# Edits to a minibinder against an IS66 Orf2-like protein

The starting design was an 89-residue helical minibinder that laid its third helix against an IS66 Orf2-like protein from Succinivibrionaceae.

Target sequence: MNIDFTKGNITLVIAPFDMRSGYGSLSAIAHEYLNIDVDKGGHWIVFISRSREVAKVIGHDEHGSILITRRLDKGRYQQLLSSATGKATRQLTPELLMQYLNGACIDVKRTHIYKIS

Starting design: QTIEELKAEFRRLIRAARRSLPARRARRYEPPPEGAESLQDFIVGAASALYYPGDEEEEEEPESPLEREYKRRMRRVLRKLVRAQRRQQ

Here is the predicted structure of the unmutated complex.
């Protein structure tokens, strides 16, 4: 199985959600509150637990639904504060997604989320 | 009801829940950010509060009737906000 994050939009949800949820519940959250139909493909959505120890990525390719769960052995995923920008999500490049999921701190200025209008 | 009235109602409910529930339960209910840039940003923050993040401390402790009532009211307001957002689009 080859997952290609360069195919589609990558959205990081800054507010935490329940990580006991599987693909069905997380895709419903994306549909209801982000207005994104993950099942149509072309979207990757990243959810983070409150403790920031677990990340879940959902997507859909031509073969089916995909759920990736990563628990860091040490440390926590970087907290991106919505109060600094007023936004509840961030658009990420594939490179920034991989850095983030590996536990690195990403430079929010490089995402240009705030400058894209 | 206007979108701003619905946001205000949601904030009143979540603040009331935080004041009325025991500390360990109250901290689950974080208000949406005051500086939310858009309606979607408010809705995502509000939804996060209602879908308690599953952490290592999930001890299936039952909700009190008071907590259940607050959640019910907050969820109703959130649904109205989502419907209002969709009408704008």
């Amino acid at each position: 199985m080859n997952i290609d994050f360069t195919k589609g939009n990558i959205t990081l949800v800054i507010a935490p959600f329940d990580m006991r949820s599987g693909y069905g519940s997380l895709s419903a959250i994306a549909h209801e509150y982000l207005n994104i139909d993950v099942d149509k493909g072309g979207h990757w959505i990243v959810f983070i637990s409150r403790s920031r120890e677990v990340a879940k990525v959902i997507g859909h390719d031509e073969h089916g639904s995909i759920l990736i769960t990563r628990r860091l052995d040490k440390g926590r995923y970087q907290q991106l504060l919505s109060s600094a920008t007023g936004k509840a999500t961030r658009q990420l490049t594939p490179e920034l997604l991989m850095q983030y999921l590996n536990g690195a701190c990403i430079d929010v200025k490089r995402t240009h989320i705030y400058k894209i209008s | 009801q206007t979108i701003e009235e619905l946001k205000a109602e949601f904030r009143r409910l979540i603040r009331a829940a935080r004041r009325s529930l025991p500390a360990r339960r109250a901290r689950r209910y974080e208000p949406p950010p005051e500086g939310a840039e858009s309606l979607q940003d408010f809705i995502v923050g509000a939804a996060s509060a209602l879908y308690y993040p599953g952490d290592e401390e999930e001890e299936e402790e039952p909700e009190s009737p008071l907590e259940r009532e607050y959640k019910r009211r907050m969820r109703r307001v959130l649904r109205k906000l989502v419907r209002a957002q969709r009408r704008q689009q």

Along that helix, binder Ile43, Val44, Ala47, Ser48 and Tyr51 covered the target patch around Phe17 and Tyr33, while binder Asp41 met the target loop from Gly86 to Ala88. The fourth helix also rested on target Tyr33, and glutamates in the binder's loops paired with basic target residues. All structures were predicted, and every binding outcome was computed from them, not measured.

1. The mutant with Asp41→Leu, Glu56→Arg and Glu58→Lys was predicted to underperform the starting design by a wide margin. Leu41 touched target Ile14 and Ala88 but lacked the aspartate's hydrogen bond to the Ala88 backbone. Arg56 gave up a salt bridge with target Arg71, Lys58 found no lasting partner, and the binder shifted. The lost polar contacts may have mattered, but no edit was isolated.

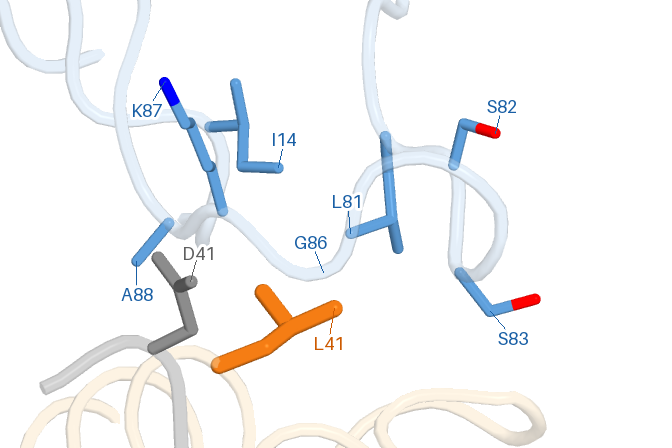
Asp41→Leu, with the old side chain in gray, the new in orange, and target residues including Ile14, Gly86 and Ala88 in blue. Only one of the repeated predictions is pictured each time, with dashes for its possible hydrogen bonds; the text counts only contacts that most of the models share.

2. The edits Arg27→Thr, Glu30→Lys and Gln40→His were made, and the outcome was a decline in predicted binding. Target Arg50 lost both its hydrogen bond to the binder backbone at position 27 and its salt bridge with binder Glu30. New contacts, including binder His40 against target Leu34, apparently did not compensate.

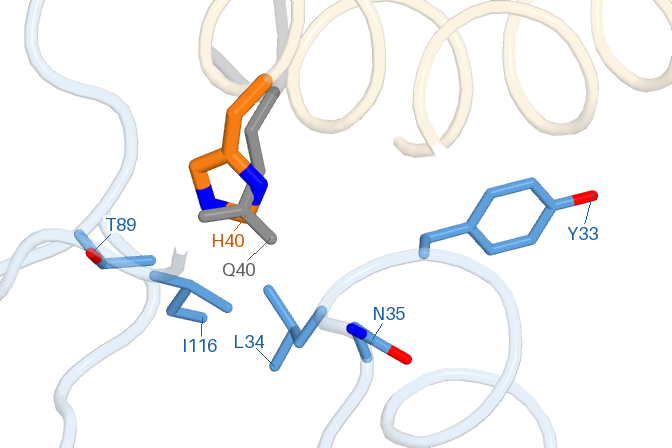
Gln40→His beside target Tyr33, Leu34 and Asn35.

3. With Ala36→Asp built in, the binder was modelled as a looser partner. This loop alanine had only grazed target Gly86, and the aspartate held no stable contact. Polar contacts appeared elsewhere, so the contacts did not explain the decline.

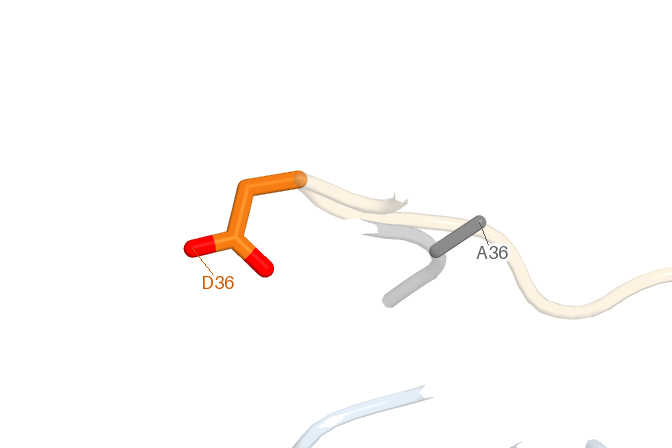
Ala36→Asp, with the old binder laid onto the new pose and no target residue near enough to draw.

4. The mutant bearing Ala47→Ile was expected to engage the target far less tightly than the starting design. The alanine had sat on the third helix against target Phe17 and Tyr33, and with isoleucine the binder could not be reliably placed. The space between those rings probably had room for a methyl group but not a larger, branched side chain.

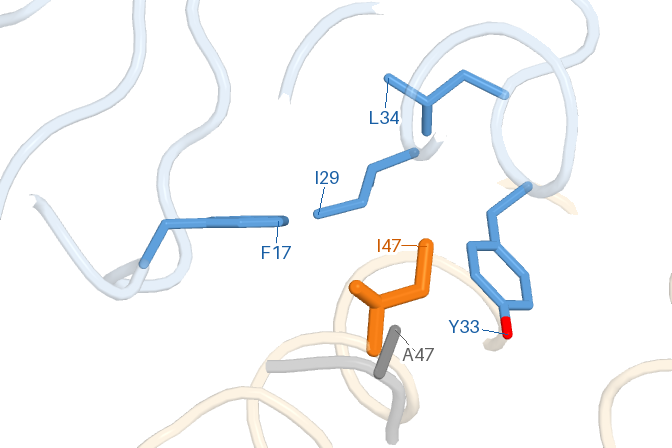
Ala47→Ile among target Phe17, Ile29, Tyr33 and Leu34.

5. The set Tyr51→His, Pro53→Ser and Gln85→Asn was predicted to outperform the starting design. His51 kept the tyrosine's packing against target Phe17 and Tyr33 and its hydrogen bond to Tyr33. In the following loop, Ser53 traded the proline's contacts with target Pro16, Phe17 and Arg50 for a hydrogen bond to target Asp18. That bond may have helped, though the edits were not separated. Binder position 85 had no lasting contact before or after. All three edits were carried forward.

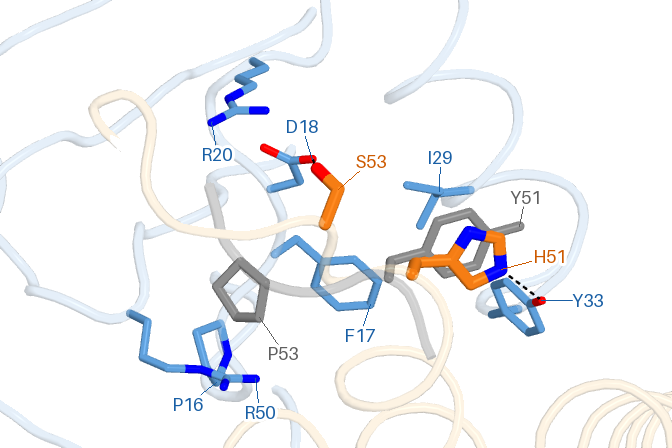
Tyr51→His and Pro53→Ser near target Phe17, Asp18 and Tyr33.

6. Gln40→Leu was introduced, and computed binding declined from the best design so far. In that design the glutamine reached from the third helix to hydrogen-bond with the backbone of target Tyr33. Leucine leaned on target Leu34 instead, and binder Glu37 lost its hold on target Gly86. Hydrophobic packing seemed a poor substitute here.

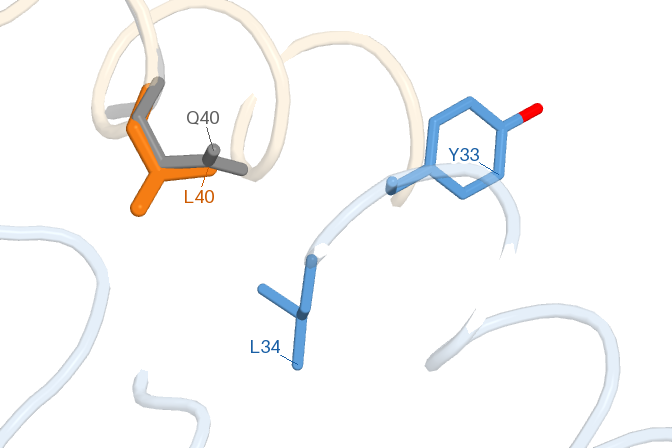
Gln40→Leu next to target Tyr33 and Leu34.

7. With Tyr52→Arg, the binder was modelled as an essentially unchanged partner, and the edit was not kept. The loop tyrosine had rested against target Arg50. Arginine put a like charge there, and binder Glu60 lost its salt bridge with target Arg20, yet there was no clear penalty.

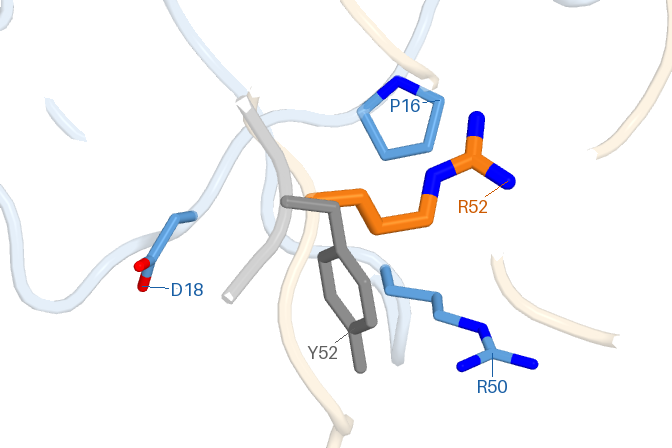
Tyr52→Arg near target Pro16, Asp18 and Arg50.

8. The mutant bearing Gly45→Asn was predicted to engage the target more tightly than the best design so far. Glycine, on the third helix, had only brushed target Ala15, whereas the asparagine hydrogen-bonded to the backbone of target Gly86. Binder Pro33 and Val44 gained packing on target Gly86 and Phe17 respectively, although binder Glu37 lost contacts. The added amide plausibly secured the helix to the target loop, and the edit was carried forward.

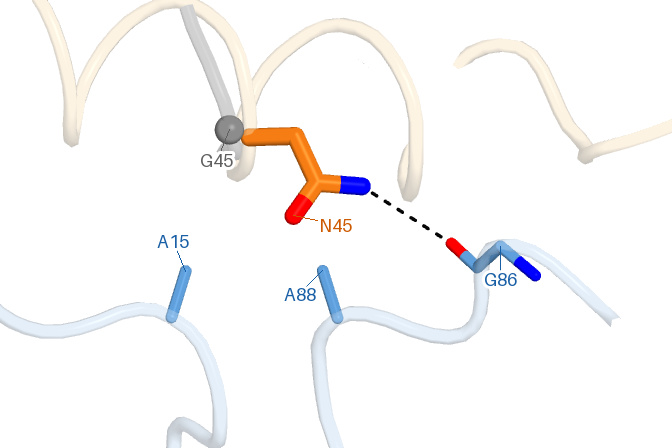
Gly45→Asn beside target Ala15, Gly86 and Ala88.

9. The combination Asp41→Ser, Ser48→Trp and Glu56→Thr fell far below the best design so far in predicted binding. Trp48 lost the serine's hydrogen bond to the backbone of target Pro16 and its contact with target Phe17, perhaps through crowding. Ser41 bonded to the target backbone at Gly86 instead of Ala88, and binder Asn45 lost its own bond to Gly86. Thr56 could not keep the salt bridge with target Arg71. Any of these could have contributed.

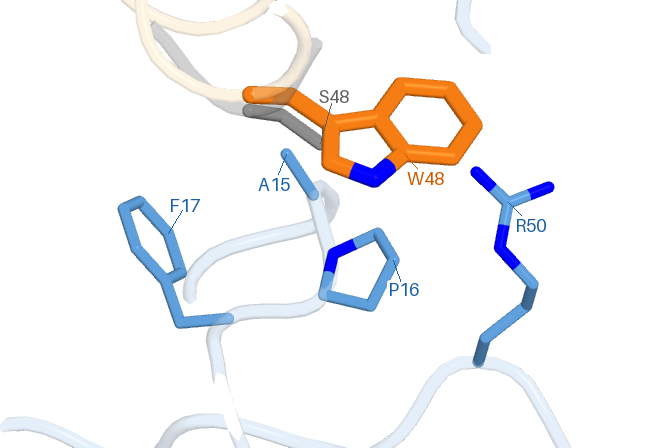
Ser48→Trp with target Ala15, Pro16, Phe17 and Arg50.

10. Gln40→Val, Ser48→Phe and Ser53→Lys were made together, and the outcome was a steep decline in computed binding. Each removed a hydrogen bond: to the target backbone at Tyr33, to the backbone at Pro16, and to target Asp18, respectively. Binder positions 48 and 51 also came away from target Phe17. A bulky ring at 48 was again a suspect, though never tested alone.

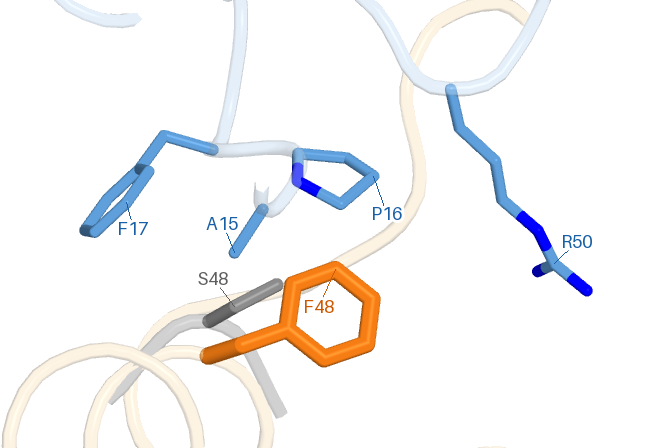
Ser48→Phe with target Ala15, Pro16, Phe17 and Arg50.

11. With Asp41→His, Ser53→Gln and Glu60→Gln, the binder was expected to be about as tight a partner as before. His41 stayed against target Gly86 and Lys87 and found a hydrogen bond to target Ser82. Gln53 remained on target Asp18, and Gln60 settled against target Arg20. New bonds to target Arg50 and Gly86 may have offset the loss of those made by binder Asp41 and Asn45. The edits were not kept.

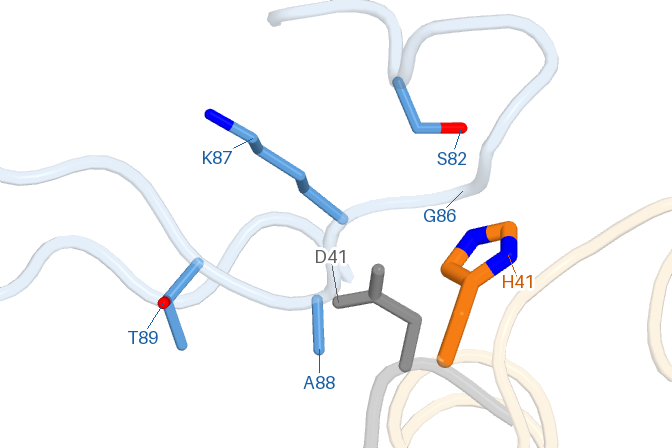
Asp41→His near target Ser82, Gly86, Lys87 and Ala88.

12. The mutant bearing Ala49→Ile was predicted to bind about as tightly as the best design so far and was set aside. The alanine had scarcely reached target Arg50, and isoleucine made no persistent contact. Unlike position 47, this site on the third helix probably faced away from the interface, leaving room for bulk.

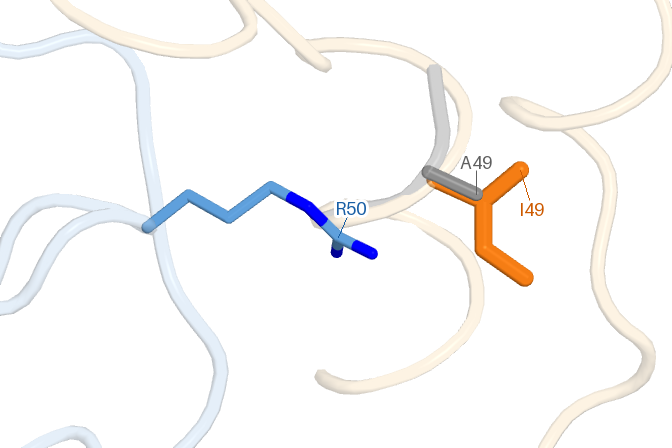
Ala49→Ile with target Arg50.

13. The set Glu37→Lys, Asp41→Asn and Leu78→Pro was predicted to underperform the best design so far severely. No dependable binding arrangement emerged. Glu37 had only skimmed the target, but Asp41 had gripped the target loop at Ala88, and Leu78 had covered target Tyr33. Proline lacks a backbone amide hydrogen and may have disrupted the fourth helix, although its share of the loss was unknown.

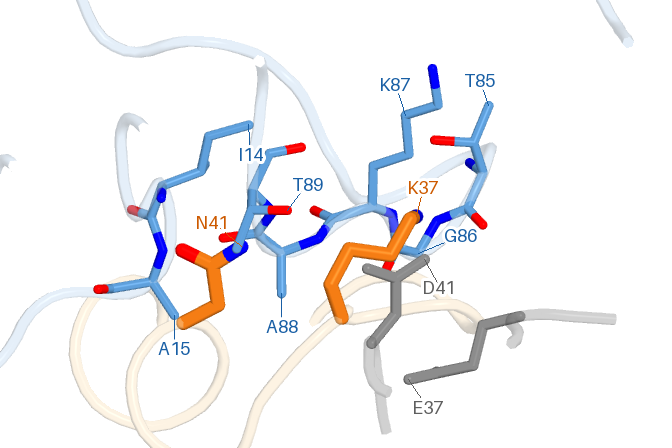
Asp41→Asn and Glu37→Lys near target Gly86, Lys87 and Ala88, with the mutant laid onto the earlier design's pose.

14. The edits Ile43→Ser, Arg86→Tyr and Gln89→Met were made, and modelled binding declined sharply. Binder Ile43 had lain against target Tyr33, while binder Arg86 and Gln89 had hydrogen-bonded to the target's His31 backbone and Asn35, respectively. The mutant's placement was uncertain, possibly because a hydrophobic contact and nearby polar ones were removed together.

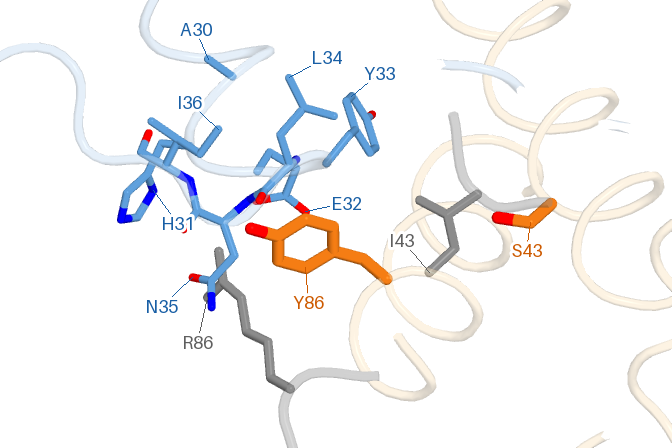
Arg86→Tyr and Ile43→Ser near target His31, Tyr33 and Asn35, with the mutant laid onto the earlier design's pose.

15. With Glu59→Pro built in, the binder was predicted to be much the same partner, and the edit was dropped. The glutamate had no regular contact, and proline just grazed target Arg20. Nearby, binder Glu57 gained a salt bridge with target Arg71 but also approached the like-charged target Glu53. This part of the loop seemed tolerant.

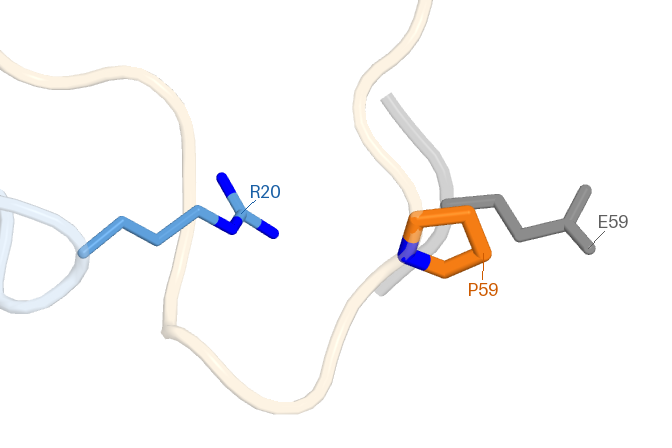
Glu59→Pro with target Arg20.

16. The mutant bearing Glu30→Arg was computed to engage the target about as tightly as the best design so far and was not kept. By then this loop glutamate had no stable partner. Arginine lay against target Arg50 despite their like charges, and the backbone of binder Arg28 gained a hydrogen bond to Arg50, perhaps balancing the repulsion.

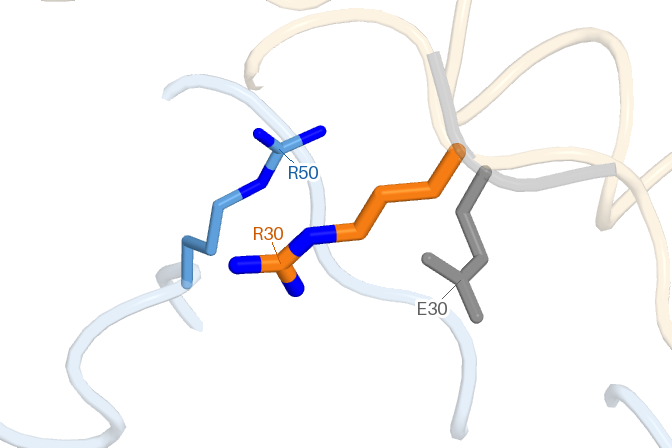
Glu30→Arg with target Arg50.

The best design overall was mutant 8, carrying Gly45→Asn, Tyr51→His, Pro53→Ser and Gln85→Asn. It was predicted to bind far better than the starting design, with a confidently modelled interface.

Final design: QTIEELKAEFRRLIRAARRSLPARRARRYEPPPEGAESLQDFIVNAASALHYSGDEEEEEEPESPLEREYKRRMRRVLRKLVRANRRQQ

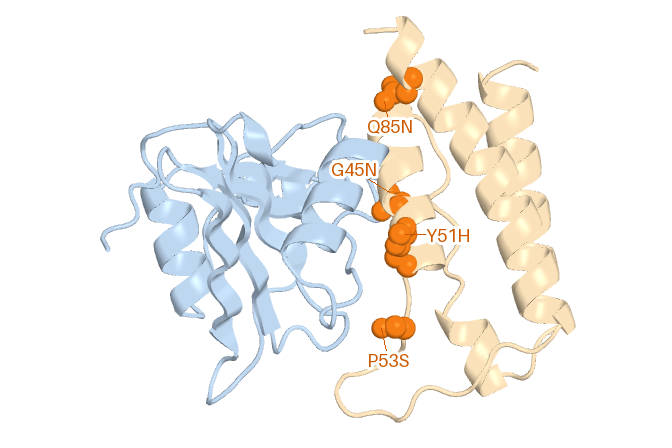
The final complex, with the target in pale blue, the binder in pale orange, and side chains that differ from the start as orange spheres.

The predictions favored a helix fitted closely over target Phe17 and Tyr33. On the binder, that meant a small alanine at 47, hydrophobic Ile43 and Val44, and a hydrogen-bonding ring at 51, supported by Leu78 and Val82. Around this core they favored polar side chains that reached the target backbone: binder Gln40 to target Tyr33, Asp41 to Ala88, Asn45 to Gly86 and Ser48 to Pro16. Binder Ser53 added a bond to target Asp18.

Single edits argued against isoleucine at binder position 47, leucine at 40 and aspartate at 36. Combined edits argued, less directly, against aromatic bulk at 48, serine at 43 and proline in the fourth helix. The single edits tried at binder positions 30, 49, 52 and 59 made little predicted difference.